# Tuning a nanobody against a DUF2969 family protein

The target is a DUF2969 family protein from Bombilactobacillus.

Target sequence: MKTKERKFNIDLLEKDSNSWQLVVNLKYQEQVIANIKQLDTKHFEVVLVDDVNATKNTVSSLEEAVNSALMTFNLHLH

Starting nanobody: QVQLVETGGGLVQAGGSLRLSCAASGNISSFGFMGWYRQAPGKQRELVAAIRSSGSINYADSVQGRFTISRDNAKNAVYLQMNSLTPEDTAVYFCNAVRWRLGLNIELYVYWGQGTQVTVSS

Predicted complex (target, then binder):
């Protein structure tokens, strides 16, 4: 028996100079999973799409914002 | 090549316990998190428990207090201790591992084991 591997390609789309969307590319559609807004040099706000109990997370870099969103996305994969 | 091997499933009476193991090829500290999902017949796959590389843990509400996830880096394995089992815990249990790479593009890699059957008789 073999371990199944799934690979997702993910785009970080710049909406303007201070905001981004994190998008998972599916075969026939794109799914937005997070919105990220830079509040200042060291504070990035992450808001998860479709999480009814989502709180706003603030992290210190764009990379950490993306990492936070990806962790939550995986927890809700079906 | 990442391989995940589940063991420890089987038949147990209600109120009993089982311990599931997921042995991984490679270094498990390279995954952002590892965990367990389950799927009962006719139901969607659901999260049971996950452990992050930081050590942070999440449980489904239905198993909180009864199940314990743990990690053993020396054995390159993740475990699920299942206590106070009920027939509603009957399912195929899947090991899950996730890592991602940040570079020119973001690549998310999700790995699933083949599953191990857990059957809880009343």
């Amino acid at each position: 028996m073999k371990t199944k591997e799934r690979k997702f390609n993910i785009d970080l789309l710049e909406k303007d100079s201070n905001s981004w969307q994190l998008v998972v590319n599916l075969k026939y559609q794109e799914q937005v999973i997070a919105n990220i807004k830079q509040l200042d040099t060291k504070h990035f706000e992450v808001v998860l799409v479709d999480d009814v109990n989502a709180t706003k997370n603030t992290v210190s870099s764009l990379e950490e914002a993306v990492n936070s969103a990806l962790m939550t996305f995986n927890l809700h994969l079906h | 090549q990442v391989q995940l091997v589940e063991t420890g499933g089987g038949l147990v009476q209600a109120g009993g316990s089982l311990r599931l193991s997921c042995a991984a090829s490679g270094n498990i500290s390279s995954f952002g998190f590892m965990g367990w999902y389950r799927q009962a017949p006719g139901k969607q796959r659901e999260l049971v428990a996950a452990i992050r590389s930081s050590g942070s843990i999440n449980y489904a509400d239905s198993v909180q207090g009864r199940f314990t996830i743990s990690r053993d880096n020396a054995k390159n394995a993740v475990y699920l201790q299942m206590n106070s089992l009920t027939p509603e815990d009957t399912a195929v249990y899947f090991c899950n591992a996730v890592r991602w790479r940040l570079g020119l593009n973001i690549e998310l890699y999700v790995y699933w084991g083949q599953g191990t059957q857990v059957t809880v008789s009343s």

All structures and binding changes described here are computed predictions, unconfirmed by measurement.

## CDR3 along the target's strand

The first round makes two mutations in the starting nanobody, our initial template: E to L at position 107 and Y to H at position 111. Within CDR3, E107 forms a salt bridge with target K7, while Y111 rests on target T3 and E5 and hydrogen-bonds to the latter. The result is a poorer predicted binder and is set aside. It has no reliable modelled pose, so contacts cannot show which mutation is responsible.

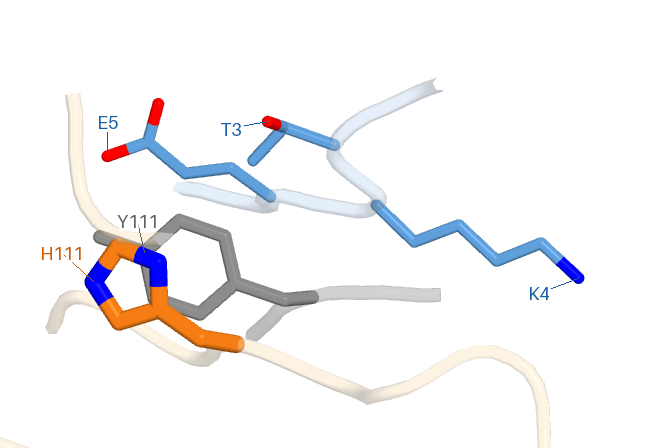
Y to H at position 111 beside target T3, K4 and E5, with the old side chain gray, the new one orange and the target's residues blue. Throughout, dashed lines are the polar contacts of just the one model drawn; the description keeps to bonds found in a majority of the models.

Round two changes L to F at position 108, Y to F at position 109 and V to L at position 110. Binder L108 and V110 pair their backbones with target F8 and R6, respectively. L108's side chain meets target F8, I10 and F73, Y109 meets target K7, and V110 meets target F8 and L77. Predicted affinity is about the same, and the template stays. These contacts all survive, and F108 also reaches target L70. Conservative hydrophobic replacements seem to fit here without disturbing the strand pairing.

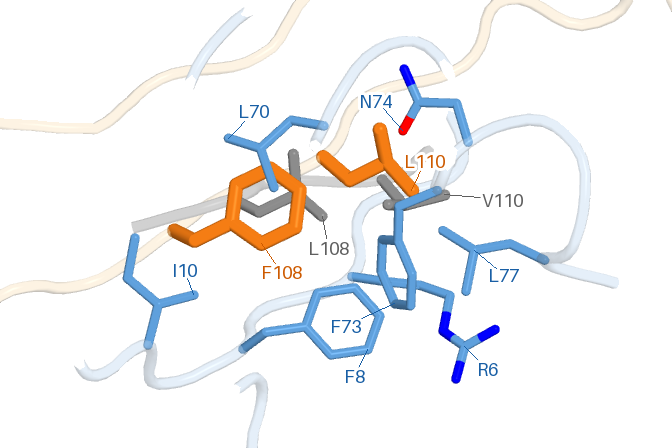
L to F at position 108 and V to L at position 110, among target R6, F8, I10, L70, F73 and L77.

Next come L to T at position 102 and L to Q at position 108. Binder L102 leans on target E63, and L108 occupies the hydrophobic patch of target F8, I10 and F73. This variant comes out behind in the prediction and cannot be placed on the target with confidence. Burying a polar amide in that patch may be costly, although the mutation at 102 could contribute.

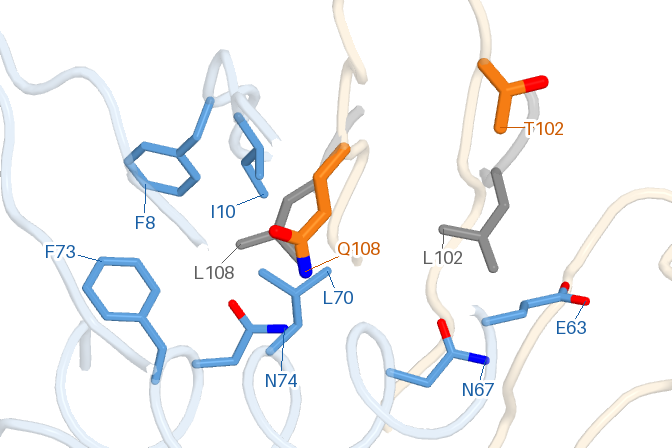
L to Q at position 108 and L to T at position 102, near target F8, I10, E63, L70 and F73.

Round four pairs W to Y at position 100 with L to I at position 108. Binder W100 lies against N67 and L70 of the target's helix and hydrogen-bonds to N67, while L108 fills the hydrophobic patch. The prediction is essentially level, so neither mutation is kept. Y100 retains tryptophan's contacts and adds target E63 and V66, and I108 trades target F73 for L70. Each replacement probably preserves enough of the original chemistry to do a similar job.

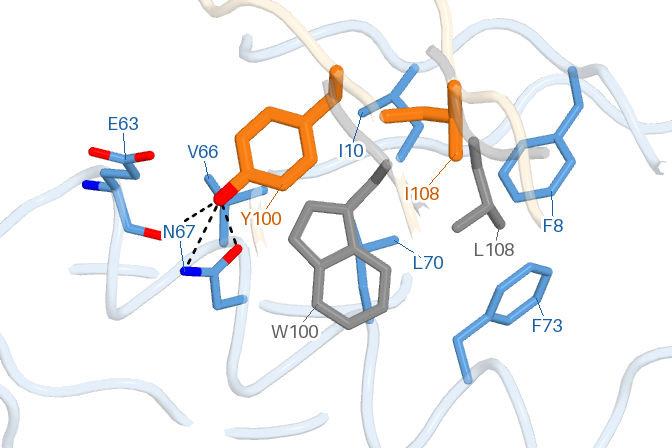
L to I at position 108 and W to Y at position 100, with target F8, I10, V66, N67, L70 and F73.

Round five introduces W to E at position 100 and Y to K at position 111. The first of these rings covers target N67 and L70, and the second covers target T3 and E5. The pair is expected to reduce affinity. No dependable pose emerges, but flexible, charged side chains are plausibly poor substitutes for broad aromatic surfaces.

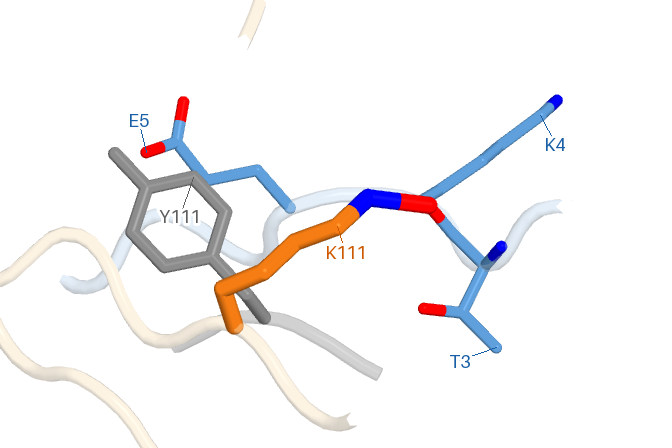
Y to K at position 111, next to target T3, K4 and E5.

## The CDR loops around the helix and strand

Round six changes F to I at position 33, in CDR1, and N to Q at position 58, in CDR2. F33 touches target M71, whereas N58 has no lasting contact. Predicted binding hardly moves, and the template is unchanged. I33 still rests on target M71, which Q58 only grazes. In this setting, an aliphatic side chain appears adequate against the methionine.

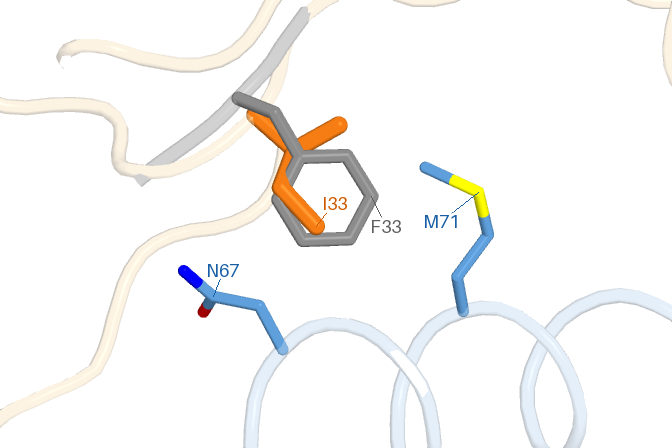
F to I at position 33 near target N67 and M71, with the old binder overlaid on the new pose.

Round seven combines W to N at position 100, L to I at position 108 and Y to K at position 111. The original residues contact, respectively, target N67 and L70, the hydrophobic patch, and target T3 and E5. The combination is a poorer predicted binder, with no trustworthy pose. Because I108 is tolerated in round four, suspicion falls on the loss of one or both aromatic residues.

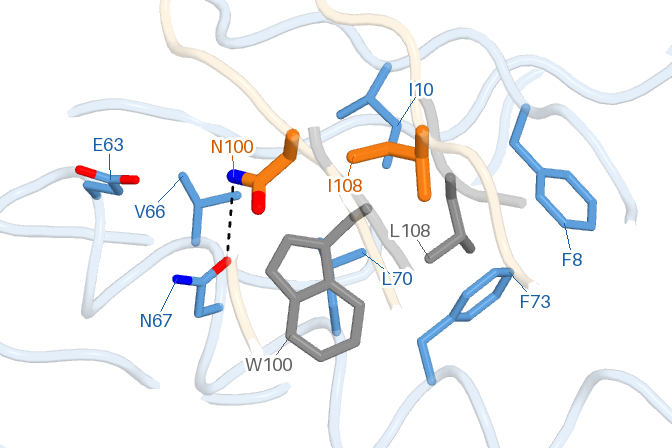
L to I at position 108 and W to N at position 100, beside target F8, I10, N67, L70 and F73.

The next mutations are V to H at position 110 and Y to D at position 111. Binder V110 sits against target F8 and L77, and Y111 against target T3 and E5. In the prediction, this design falls behind the template, and its placement is uncertain. Histidine may be too polar for valine's niche, and aspartate may be repelled by target E5.

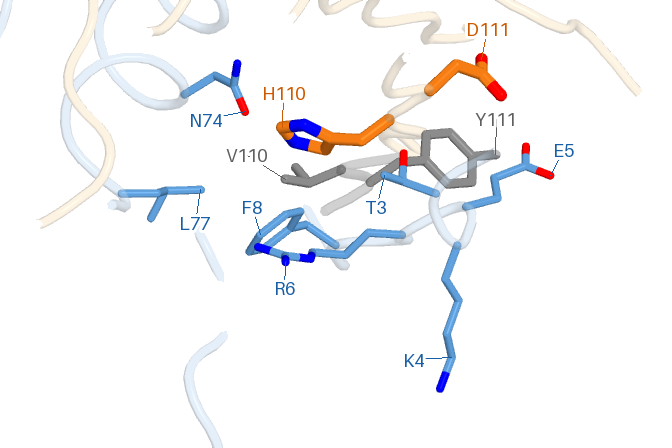
V to H at position 110 and Y to D at position 111, with target T3, E5, R6, F8 and L77.

Round nine tries N to D at position 58 and L to V at position 102. Binder N58 has no regular partner, and L102 touches target E63. Expected affinity stays about where it was, and neither mutation is retained. D58 now meets target M71, while the shorter V102 loses steady contact. Either these effects offset each other or both are minor.

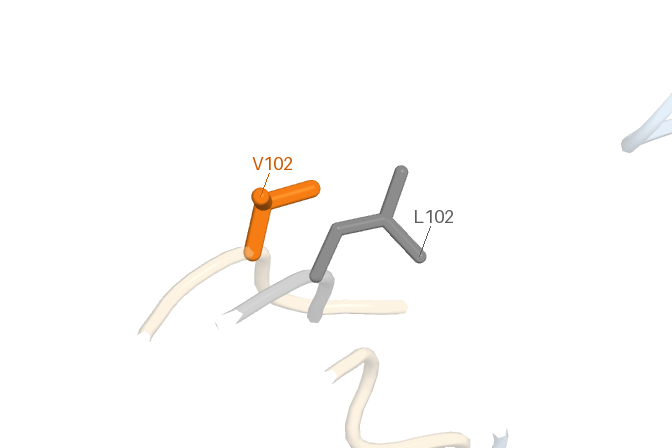
L to V at position 102, with the old binder overlaid on the new pose and no target residue near enough to draw.

Round ten makes the mutations W to Y at position 100 and N to H at position 105. Binder W100 engages target N67 and L70, while N105 makes no consistent contact. The design is a far better predicted binder and becomes the template. Y100 keeps tryptophan's contacts, H105 hydrogen-bonds to target D11, and the backbone of binder L104 now pairs with target L12. Binder Y111 loses its hydrogen bond to target E5. Since Y100 also appears in the neutral fourth round, H105 and the longer strand pairing are the likelier explanation, though neither mutation is tested alone.

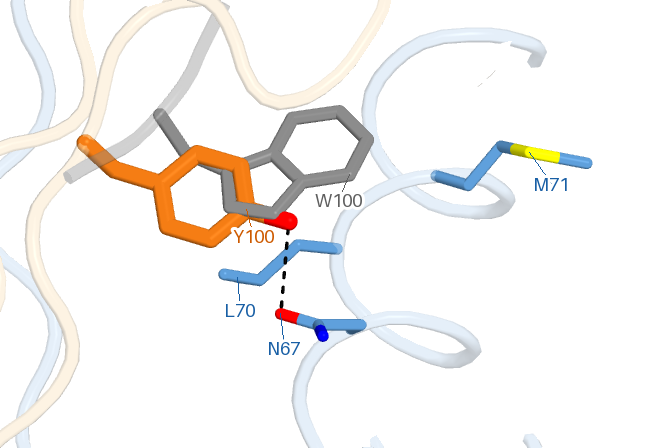
W to Y at position 100, against target N67, L70 and M71.

On this template, round eleven changes F to I at position 33 and L to W at position 108. Binder F33 contacts target M71, and L108 contacts target F8, I10 and F73. These mutations are expected to reduce affinity sharply. I33 only brushes target N67 and M71, and W108 leaves target F73 and spreads onto V66, N67 and L70. Binder L104 loses its pairing with target L12, and binder Y37 its hydrogen bond to target N74. As I33 and F108 are tolerated earlier, the still bulkier tryptophan may be pushing CDR3 out of position.

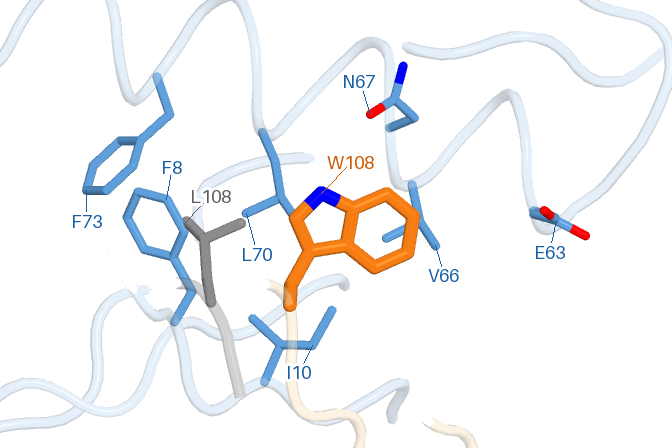
L to W at position 108, among target F8, I10, V66, N67, L70 and F73.

Round twelve brings F to L at position 33 and Y to L at position 109, replacing rings that lie on target M71 and K7, respectively. The variant comes out behind in the prediction. Both leucines keep those partners, so the contacts do not explain the decline.

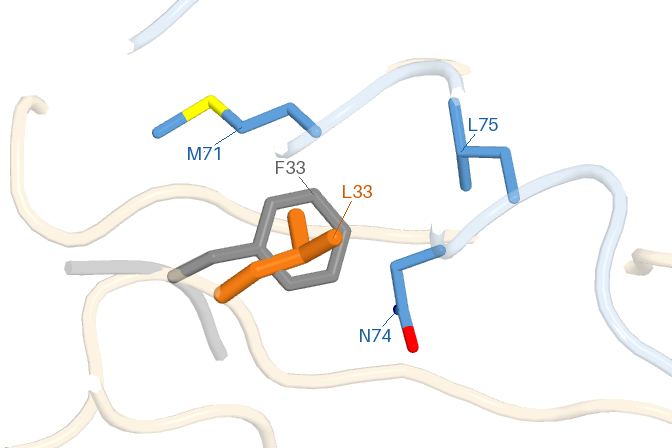
F to L at position 33, near target M71, N74 and L75.

Round thirteen changes Y to W at position 100 and H to R at position 105. Binder Y100 hydrogen-bonds to target N67, and H105 to target D11. A far poorer predicted binder results. W100 still covers target N67 and L70 but makes no hydrogen bond, R105 rests on target N9 instead of bonding to D11, and binder L104 no longer pairs with target L12. Arginine could in principle attract aspartate, so histidine's size and geometry may matter more here than positive charge.

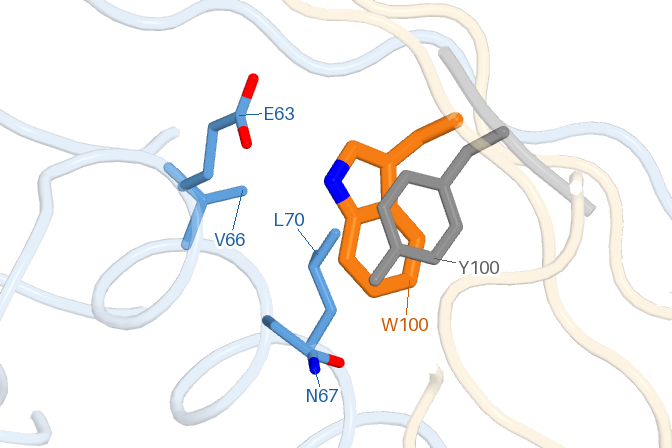
Y to W at position 100, beside target E63, V66, N67 and L70.

## The helix's acidic end and the CDR3 strand

Round fourteen combines G to N at position 32 with E to V at position 107. G32, in CDR1, has no stable contact, while E107 forms the salt bridge with target K7. The pair is expected to enhance affinity greatly, and both mutations enter the template. N32 hydrogen-bonds to target E63, and V107 still lies against target K7. Binder F33 extends onto target N67 and L70, and framework residue Y37 bonds to the backbone of target M71. The new amide may draw CDR1 toward the helix, while β-branched valine generally suits a strand. Their contributions cannot be separated, but the salt bridge appears dispensable.

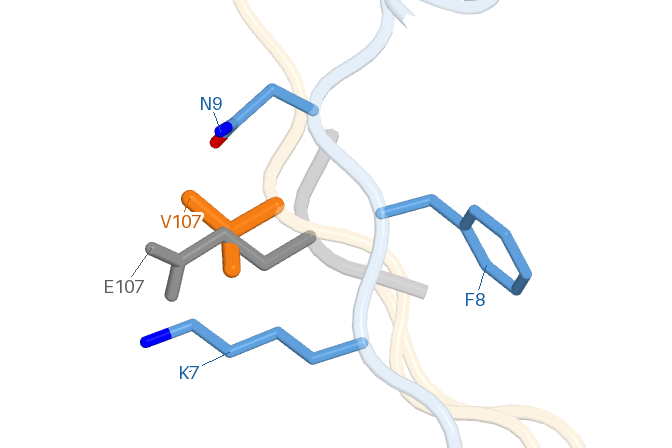
E to V at position 107, alongside target K7, F8 and N9.

In CDR2, round fifteen makes S to R at position 53 and S to R at position 56. Neither serine touches the target consistently. The prediction shows no real change, so the template stands. R53 forms a salt bridge with target E63, and R56 only skims target S60. A new ion pair may gain little once the cost of shedding water and restraining long side chains is paid.

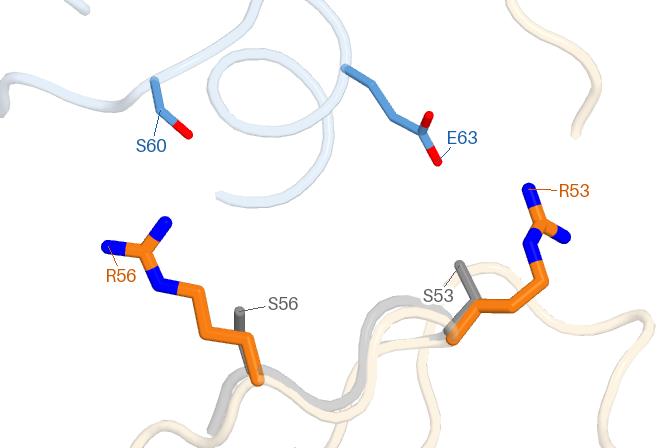
S to R at positions 53 and 56, near target S60 and E63.

Round sixteen changes R to Q at position 52, S to R at position 53 and Y to F at position 111. In the current template, R52 touches target M71 and forms a salt bridge with target E64, and S53 has no steady partner. Y111 covers target T3 and E5, and is once more modelled with its hydrogen bond to E5. This design comes out ahead in the prediction and becomes the template.

Q52 stays against target E64 and M71 and hydrogen-bonds to target N67, R53 bridges to target E63, and F111 keeps the ring's packing without the hydrogen bond. Binder S54 and S56 now bond to target E64, and binder N58 meets target M71. The smaller glutamine may let CDR2 settle into a broader polar network, though no single mutation can be credited.

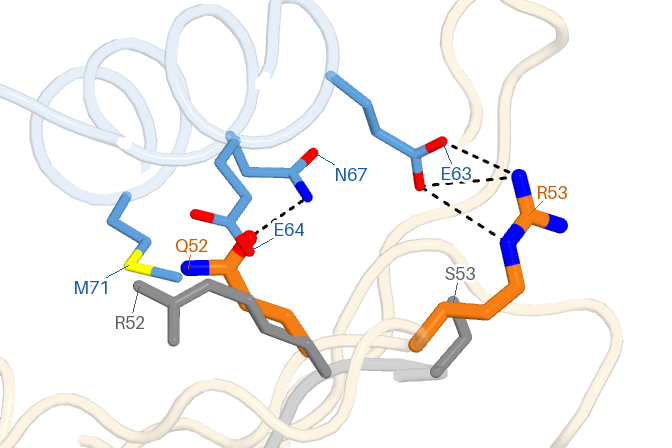
R to Q at position 52 and S to R at position 53, with target E63, E64, N67 and M71.

Round seventeen tries F to L at position 33 and L to T at position 108. Binder F33 now spans target N67, L70 and M71, and L108 touches target F8, I10, L70 and F73. The variant is a poorer predicted binder and is dropped. Both new residues lose target L70, and T108 also loses target F73 while keeping its backbone pairing. Thinner hydrophobic packing probably outweighs gains elsewhere, such as binder R45 reaching target L75.

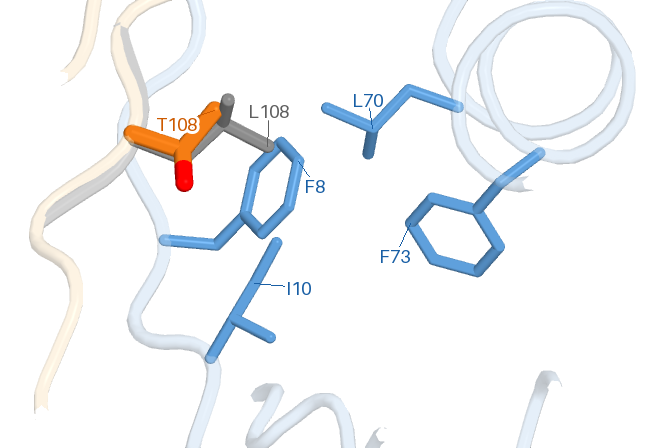
L to T at position 108, among target F8, I10, L70 and F73.

## The whole interface

The best design is the template from round sixteen, a far better predicted binder than the starting nanobody, with a confidently modelled interface. Its new residues are N32, Q52, R53, Y100, H105, V107 and F111.

Final nanobody: QVQLVETGGGLVQAGGSLRLSCAASGNISSFNFMGWYRQAPGKQRELVAAIQRSGSINYADSVQGRFTISRDNAKNAVYLQMNSLTPEDTAVYFCNAVRYRLGLHIVLYVFWGQGTQVTVSS

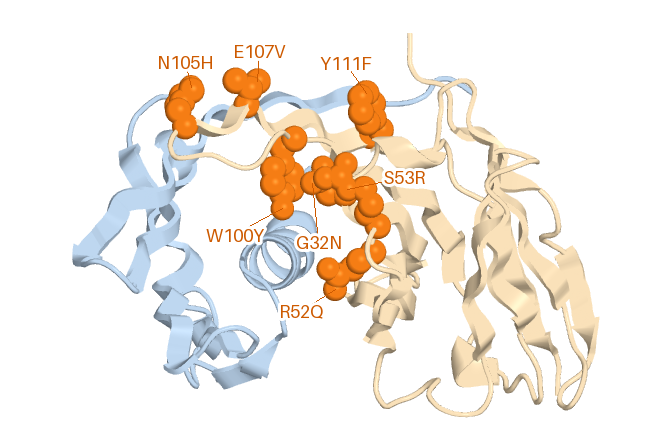
The whole final complex, with the target pale blue, the binder pale orange and side chains that differ from the start as orange spheres.

The predictions favor a binder that pairs with the target's strand through the backbones of binder positions 104, 106, 108, 110 and 112. Along this stretch, they favor hydrophobic side chains at 108 (L, I or F) and 110 (V or L), and aromatic rings at 109 and 111, where the hydroxyl seems optional. Histidine at 105, facing target D11, and valine at 107 each belong to a strongly favored pair of mutations.

Against the target's helix, the predictions favor phenylalanine at binder position 33 and tyrosine at 100, together covering target N67, L70 and M71. Around them, binder N32, Q52, R53, S54 and S56 supply polar partners for target E63, E64 and N67.

They disfavor designs with tryptophan or a polar residue at binder position 108, histidine at 110 or 111, arginine at 105, leucine at 33 or 109, and charged or small polar replacements for the rings at 100 and 111. Every round changes more than one residue, so these preferences are inferences from combinations.